User: What chemical problem does a binder face on the histidine kinase domain-containing protein from Streptomyces klenkii?

The target: MLARLRGVERRIAEAASLFRESLAGIDDAEPGRELHATLVADCRAFAERTGILARCVGVTPVPELDAERRRALVAVAREALLNVEKHARAGSVVVSLASLDGGVSMAVADDGLGLAGDPDPAWSSGRGLLAARERLERLGGTLSVVSDEDGGLTVRAWLP

The starting minibinder: GDEEDREKRRKLLRIIKKMFAEFLVIVIEYLEKIEDAEDPEEREEYIESLIDMFVSFLKDIMDALKDFIEDMEEGE

Model: The site is largely a sheet of strands, where small and greasy side chains lie among arginines and aspartates. This two-helix binder has to cover nonpolar surface without burying charges unpaired. All structures and outcomes here are computed predictions, with nothing measured. Each candidate alters the binder and is compared with the template, the best design so far. At first that is the starting sequence, which has no reliable placement on the target.

User: What do E22→L and G75→A do?

Model: They are predicted to be deleterious. The first helix loses a charge and the end of the second gains a methyl group, but the binder remains unplaced, so no contacts explain the decline.

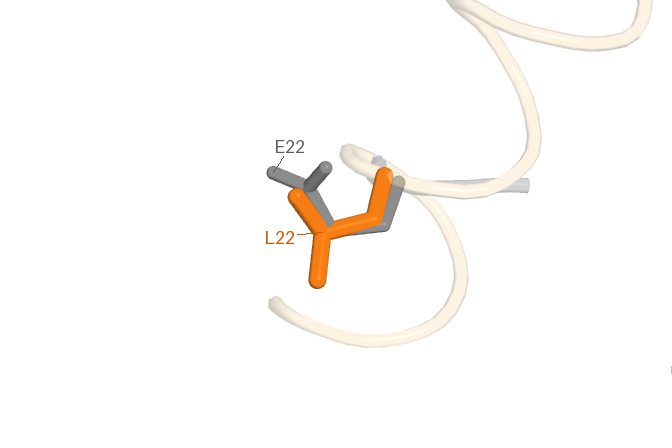
Binder change E22→L in an overlay, with no target residue near enough to draw; close-ups show old side chains gray, new ones orange and target residues blue. Only one of the repeated predictions is pictured each time, with dashes for its possible hydrogen bonds; the text goes by what most predictions agree on, which may be fewer bonds.

User: And K18→R with Y30→F?

Model: This candidate is also predicted to be deleterious. In the first helix, arginine keeps the positive charge and phenylalanine drops a hydroxyl. Neither design docks convincingly.

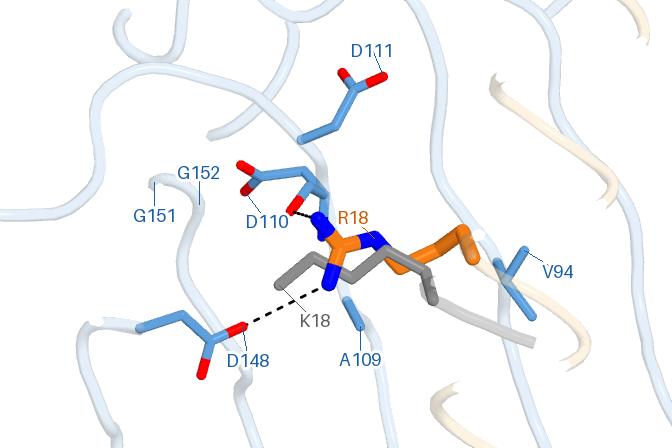
K18→R with target V94, A109, D110, D111 and D148.

User: What about K11→Y and Y30→L?

Model: The prediction is deleterious. The first helix gains one aromatic ring and loses another, without settling anywhere on the target.

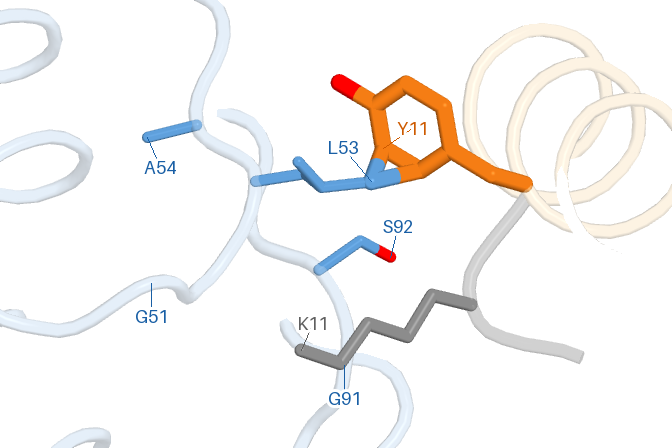
K11→Y with target L53, A54, G91 and S92.

User: How do F23→Q and V55→N fare?

Model: They are predicted to be deleterious. Each helix trades a hydrophobic side chain for an amide, and the binder's position stays uncertain.

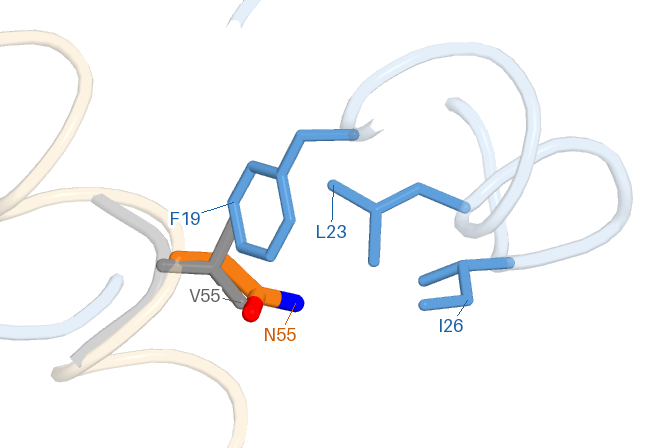
V55→N in an overlay, with target F19, L23 and I26.

User: Next, R14→Q with Y30→F?

Model: A deleterious effect is predicted. The first helix sheds a positive charge and a hydroxyl, with no dependable interface to interpret.

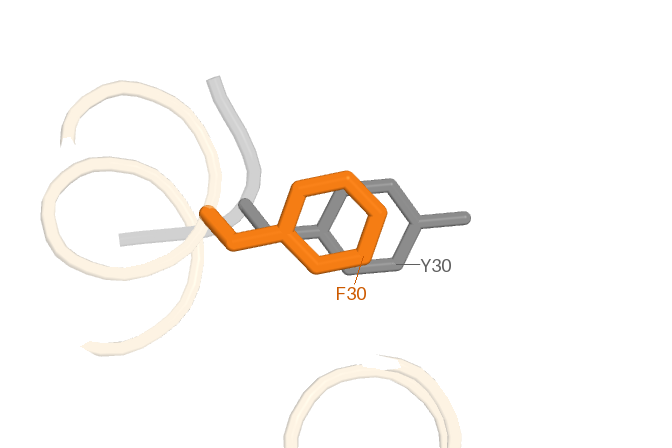
Y30→F in an overlay, with no target residue near enough to draw.

User: What happens with E22→D and D52→R?

Model: The pair is predicted to be deleterious. An acid shortens in the first helix and a charge reverses in the second, but no trustworthy contacts emerge.

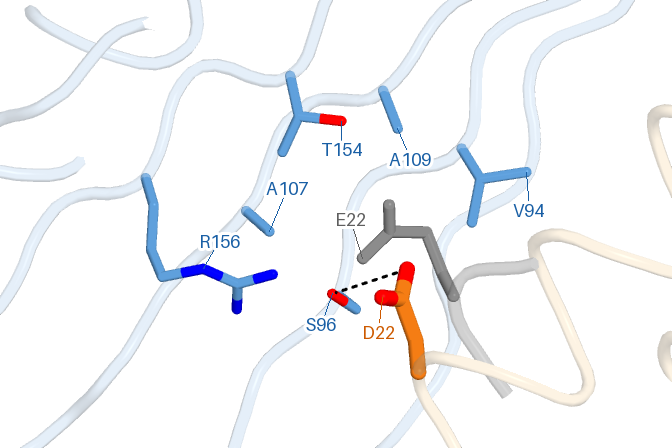
E22→D with target V94, S96, A109 and R156.

User: And K18→E with I26→R?

Model: These too are predicted to be deleterious. The first helix has one charge reversed and another put in place of a hydrophobic residue. Docking remains unresolved.

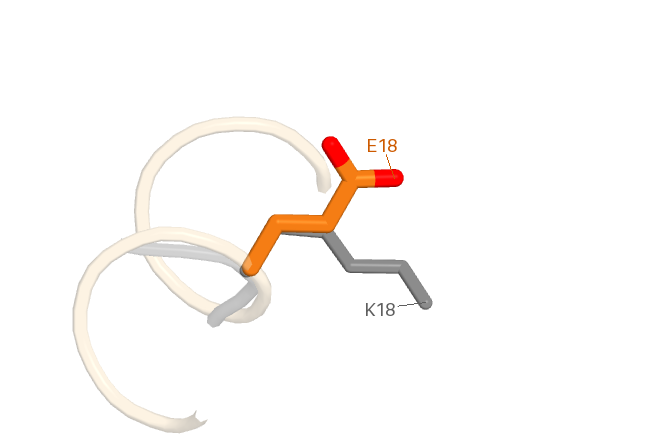
K18→E in an overlay, with no target residue near enough to draw.

User: What about I15→V and M53→F?

Model: The predicted effect is deleterious. Resizing a hydrophobic residue on each helix yields no settled placement, and the starting sequence is still the template.

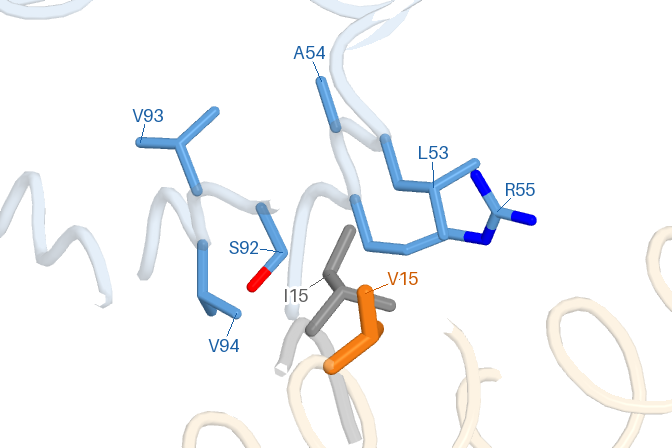
I15→V with target L53, R55, S92 and V94.

User: How do F23→H and D63→S fare?

Model: They are predicted to be strongly beneficial, and this candidate becomes the template. The binder now has a defined position. H23, on the first helix, rests against target V57 and V59, while S63, on the second, hydrogen-bonds to target R55. Histidine keeps a flat ring but is smaller and more polar than phenylalanine, which may suit a partly exposed patch. Serine can meet the arginine without a charge. The two changes share the credit.

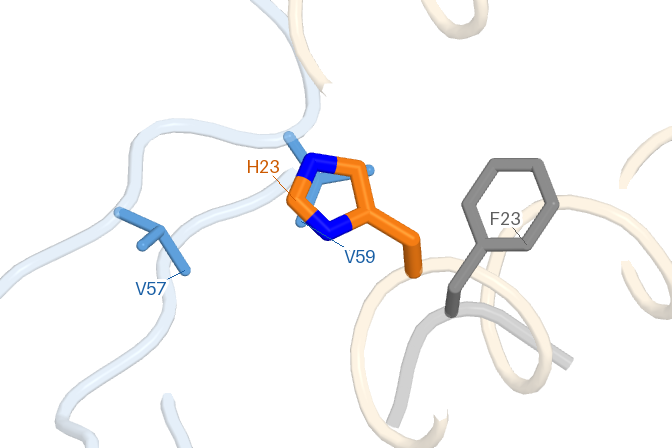
F23→H with target V57 and V59.

User: What do A64→W and D67→Q do?

Model: They are predicted to be strongly deleterious, and the defined placement disappears. In the template's second helix, A64 touches target R55 and D67 forms a salt bridge with it. Tryptophan may crowd that arginine, while glutamine cannot balance its charge.

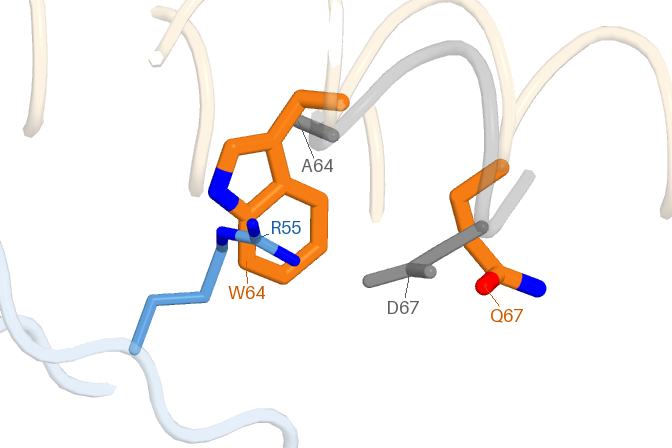
A64→W and D67→Q in an overlay, with target R55.

User: And I15→Q with D60→E?

Model: This candidate is predicted to be neutral and is not kept. Binder I15 lies against target R55, S92 and V94, whereas Q15 lies against L53 and R55. Either acid at binder position 60 touches target V57. Binder K11 gains a hydrogen bond to the backbone of target G51, and binder M19 reaches target R55, so gains may offset losses.

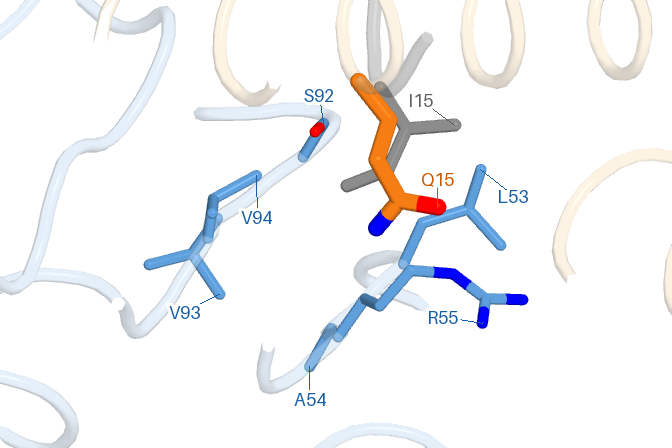
I15→Q with target L53, R55, S92 and V94.

User: What about I15→Y and E22→K?

Model: A strongly deleterious effect is predicted, with no reliable docking left. Binder E22 hydrogen-bonds to target S96, touches A109 and pairs with R156, so lysine would bring like charges together. Tyrosine may also be too bulky for the spot I15 fills on the sheet.

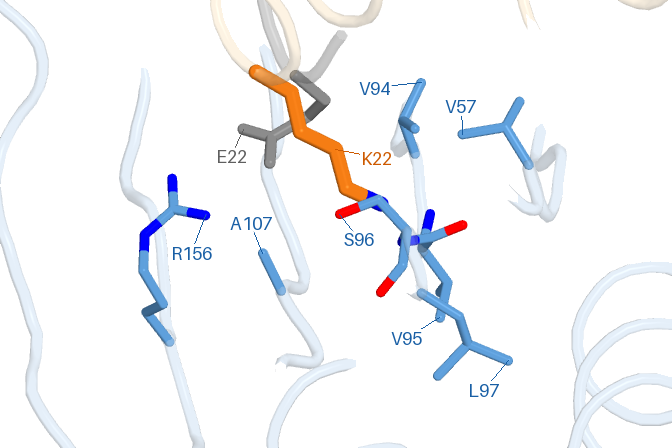
E22→K in an overlay, with target V94, S96 and R156.

User: Next, K11→A with K66→I?

Model: These are predicted to be beneficial and enter the template. Alanine retains the lysine's contact with target L53. On the second helix, K66 has no consistent partner, but I66 meets A16 on a target helix, and binder K59 now reaches target L23. Added nonpolar contact plausibly helps, though the effect of trimming K11 cannot be separated.

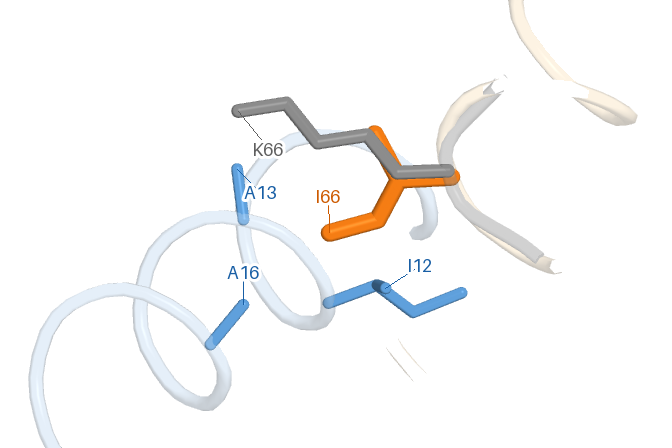
K66→I with target I12, A13 and A16.

User: What happens with E22→Q and D67→Q?

Model: They are predicted to be deleterious. Binder Q22 still hydrogen-bonds to target S96, but its salt bridge with R156 becomes a hydrogen bond. Binder Q67 only grazes target R55, its former salt-bridge partner, and binder K59 loses target L23 and D27. Which loss matters is unclear.

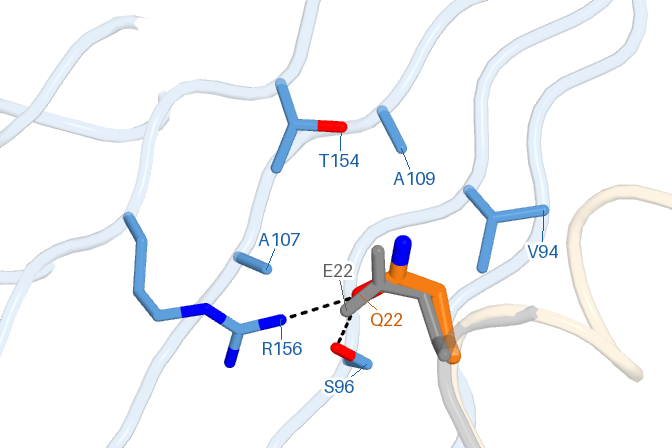
E22→Q with target S96, A109 and R156.

User: And M53→T with E70→N?

Model: The prediction is strongly deleterious. Binder M53 spans V59 and T60 in a target loop, while the shorter threonine reaches only V59. Binder position 70 has no steady partner either way. Binder Y30 and S56 pick up contacts with that loop, and binder K59 loses its salt bridge to target D27. Methionine's reach may matter, but these shifts hardly explain so large a drop.

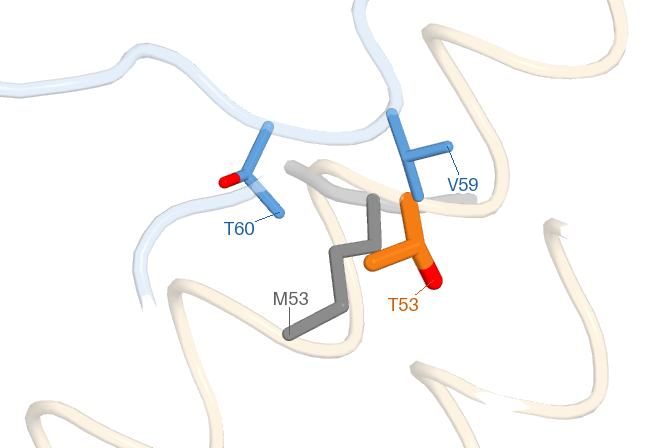
M53→T with target V59 and T60.

User: How do Y30→M and K59→R fare?

Model: They are predicted to be strongly deleterious, leaving the binder without a firm placement. Binder Y30 rests on target L100 and hydrogen-bonds to the backbone of S99, a bond methionine cannot reproduce. Binder K59 touches target L23 and pairs with D27, where arginine's broader head may fit less well. Either change could be responsible.

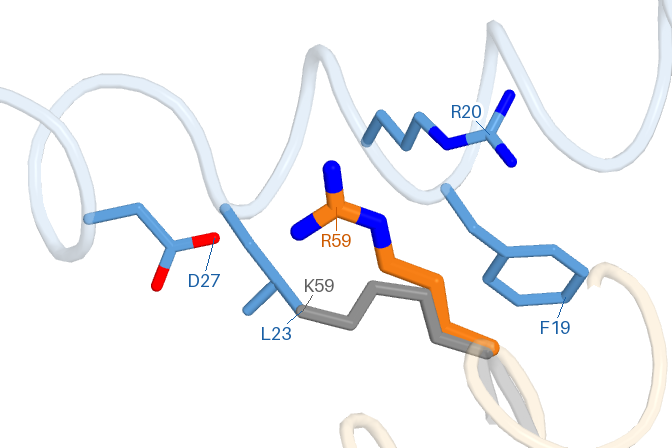
K59→R in an overlay, with target F19, R20, L23 and D27.

User: What about R14→G and I15→Q?

Model: This candidate is predicted to be beneficial and becomes the template. Glycine gives up the binder's R14 salt bridge with target D111, merely brushing D111 and S92. Binder Q15 loses I15's contact with target V94 but keeps L53 and R55, adding a hydrogen bond to R55 and one through its backbone to S92. Binder A11 gains target G91, while binder K59 loses target L23 and D27.

Removing the long arginine may let the helix sit closer to the sheet. I15→Q was neutral alongside D60→E, which hints at a role for glycine, but the backgrounds differ.

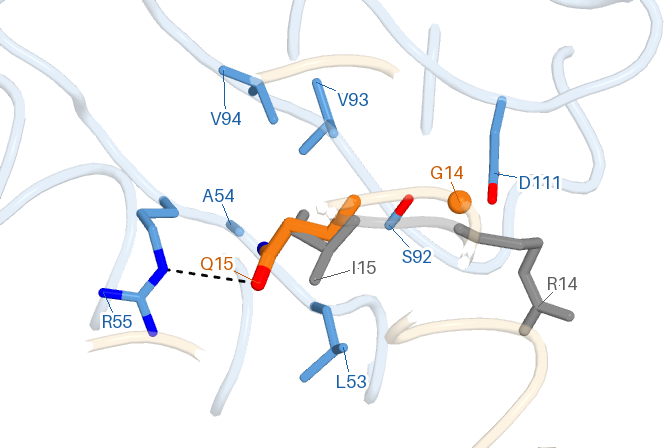
I15→Q and R14→G with target L53, R55, S92, V94 and D111.

User: And E22→L with V25→Y?

Model: They are predicted to be beneficial, and both are carried forward. Leucine gives up the hydrogen bond to target S96 and the salt bridge to R156, instead covering V94, S96 and A109. Binder V25 scarcely reaches target R156, whereas tyrosine lies against it, and binder K59 regains target L23.

Leucine plausibly suits this low, mostly nonpolar patch while the ring takes over the arginine, so an acid is not required at binder position 22. E22→L was deleterious with G75→A in the unplaced starting design, so its value may depend on context.

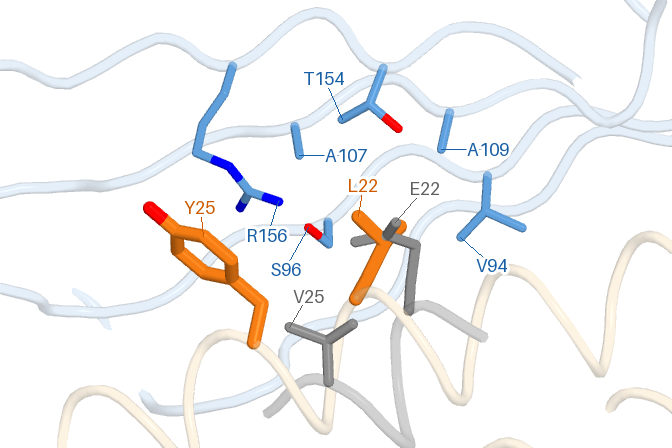
E22→L and V25→Y with target V94, S96, A109 and R156.

User: What do Q15→A and E70→D do?

Model: Their effect is predicted to be neutral, so the template stays. Alanine keeps the backbone hydrogen bond to target S92 but loses glutamine's contacts with L53 and R55. Binder A64 gains target R55, binder K59 loses target L23, and neither acid at position 70 has a steady partner. The glutamine side chain appears dispensable here.

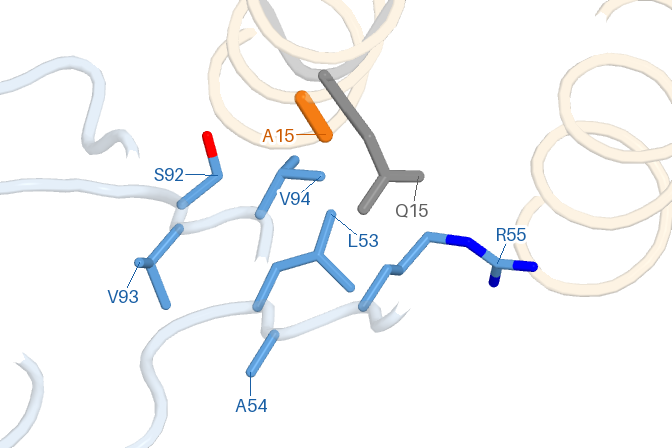
Q15→A with target L53, R55, S92 and V94.

User: Which design is best overall?

Model: The one carrying K11→A, R14→G, I15→Q, E22→L, F23→H, V25→Y, D63→S and K66→I. It is predicted to be far better than the start, with a confidently modelled interface.

Its sequence: GDEEDREKRRALLGQIKKMFALHLYIVIEYLEKIEDAEDPEEREEYIESLIDMFVSFLKDIMSALIDFIEDMEEGE

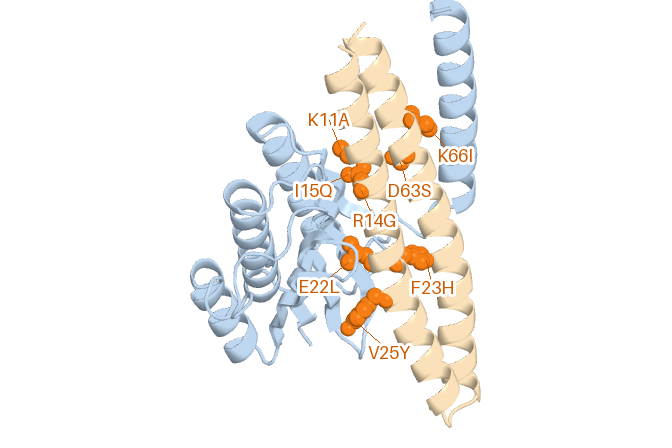
The whole final complex, with the target pale blue, the binder pale orange and side chains that differ from the start as orange spheres.

User: What does this target want from a binder?

Model: The predictions favor a first helix lying along the sheet, with small residues at binder positions 11 and 14 and glutamine or alanine at 15. Binder M19, L22, H23 and I26 cover the patch formed by target V57, V59, V94, A98 and A109. Around it, binder K18 pairs with target D148, Y25 leans on target R156, Y30 bonds to the target's S99 backbone, and K33 pairs with target D101.

On the second helix, they favor a long nonpolar residue at 53 for the target's V59 and T60 loop, serine at 63 and an acid at 67 for target R55, and lysine at 59 and isoleucine at 66 facing the target helix.

They disfavor bulky aromatics at binder positions 15 and 64, a positive charge at 22, neutralizing D67, shortening M53, and replacing Y30 and K59 together. Every change came in a pair, so these preferences are inferences, and real binding remains unknown.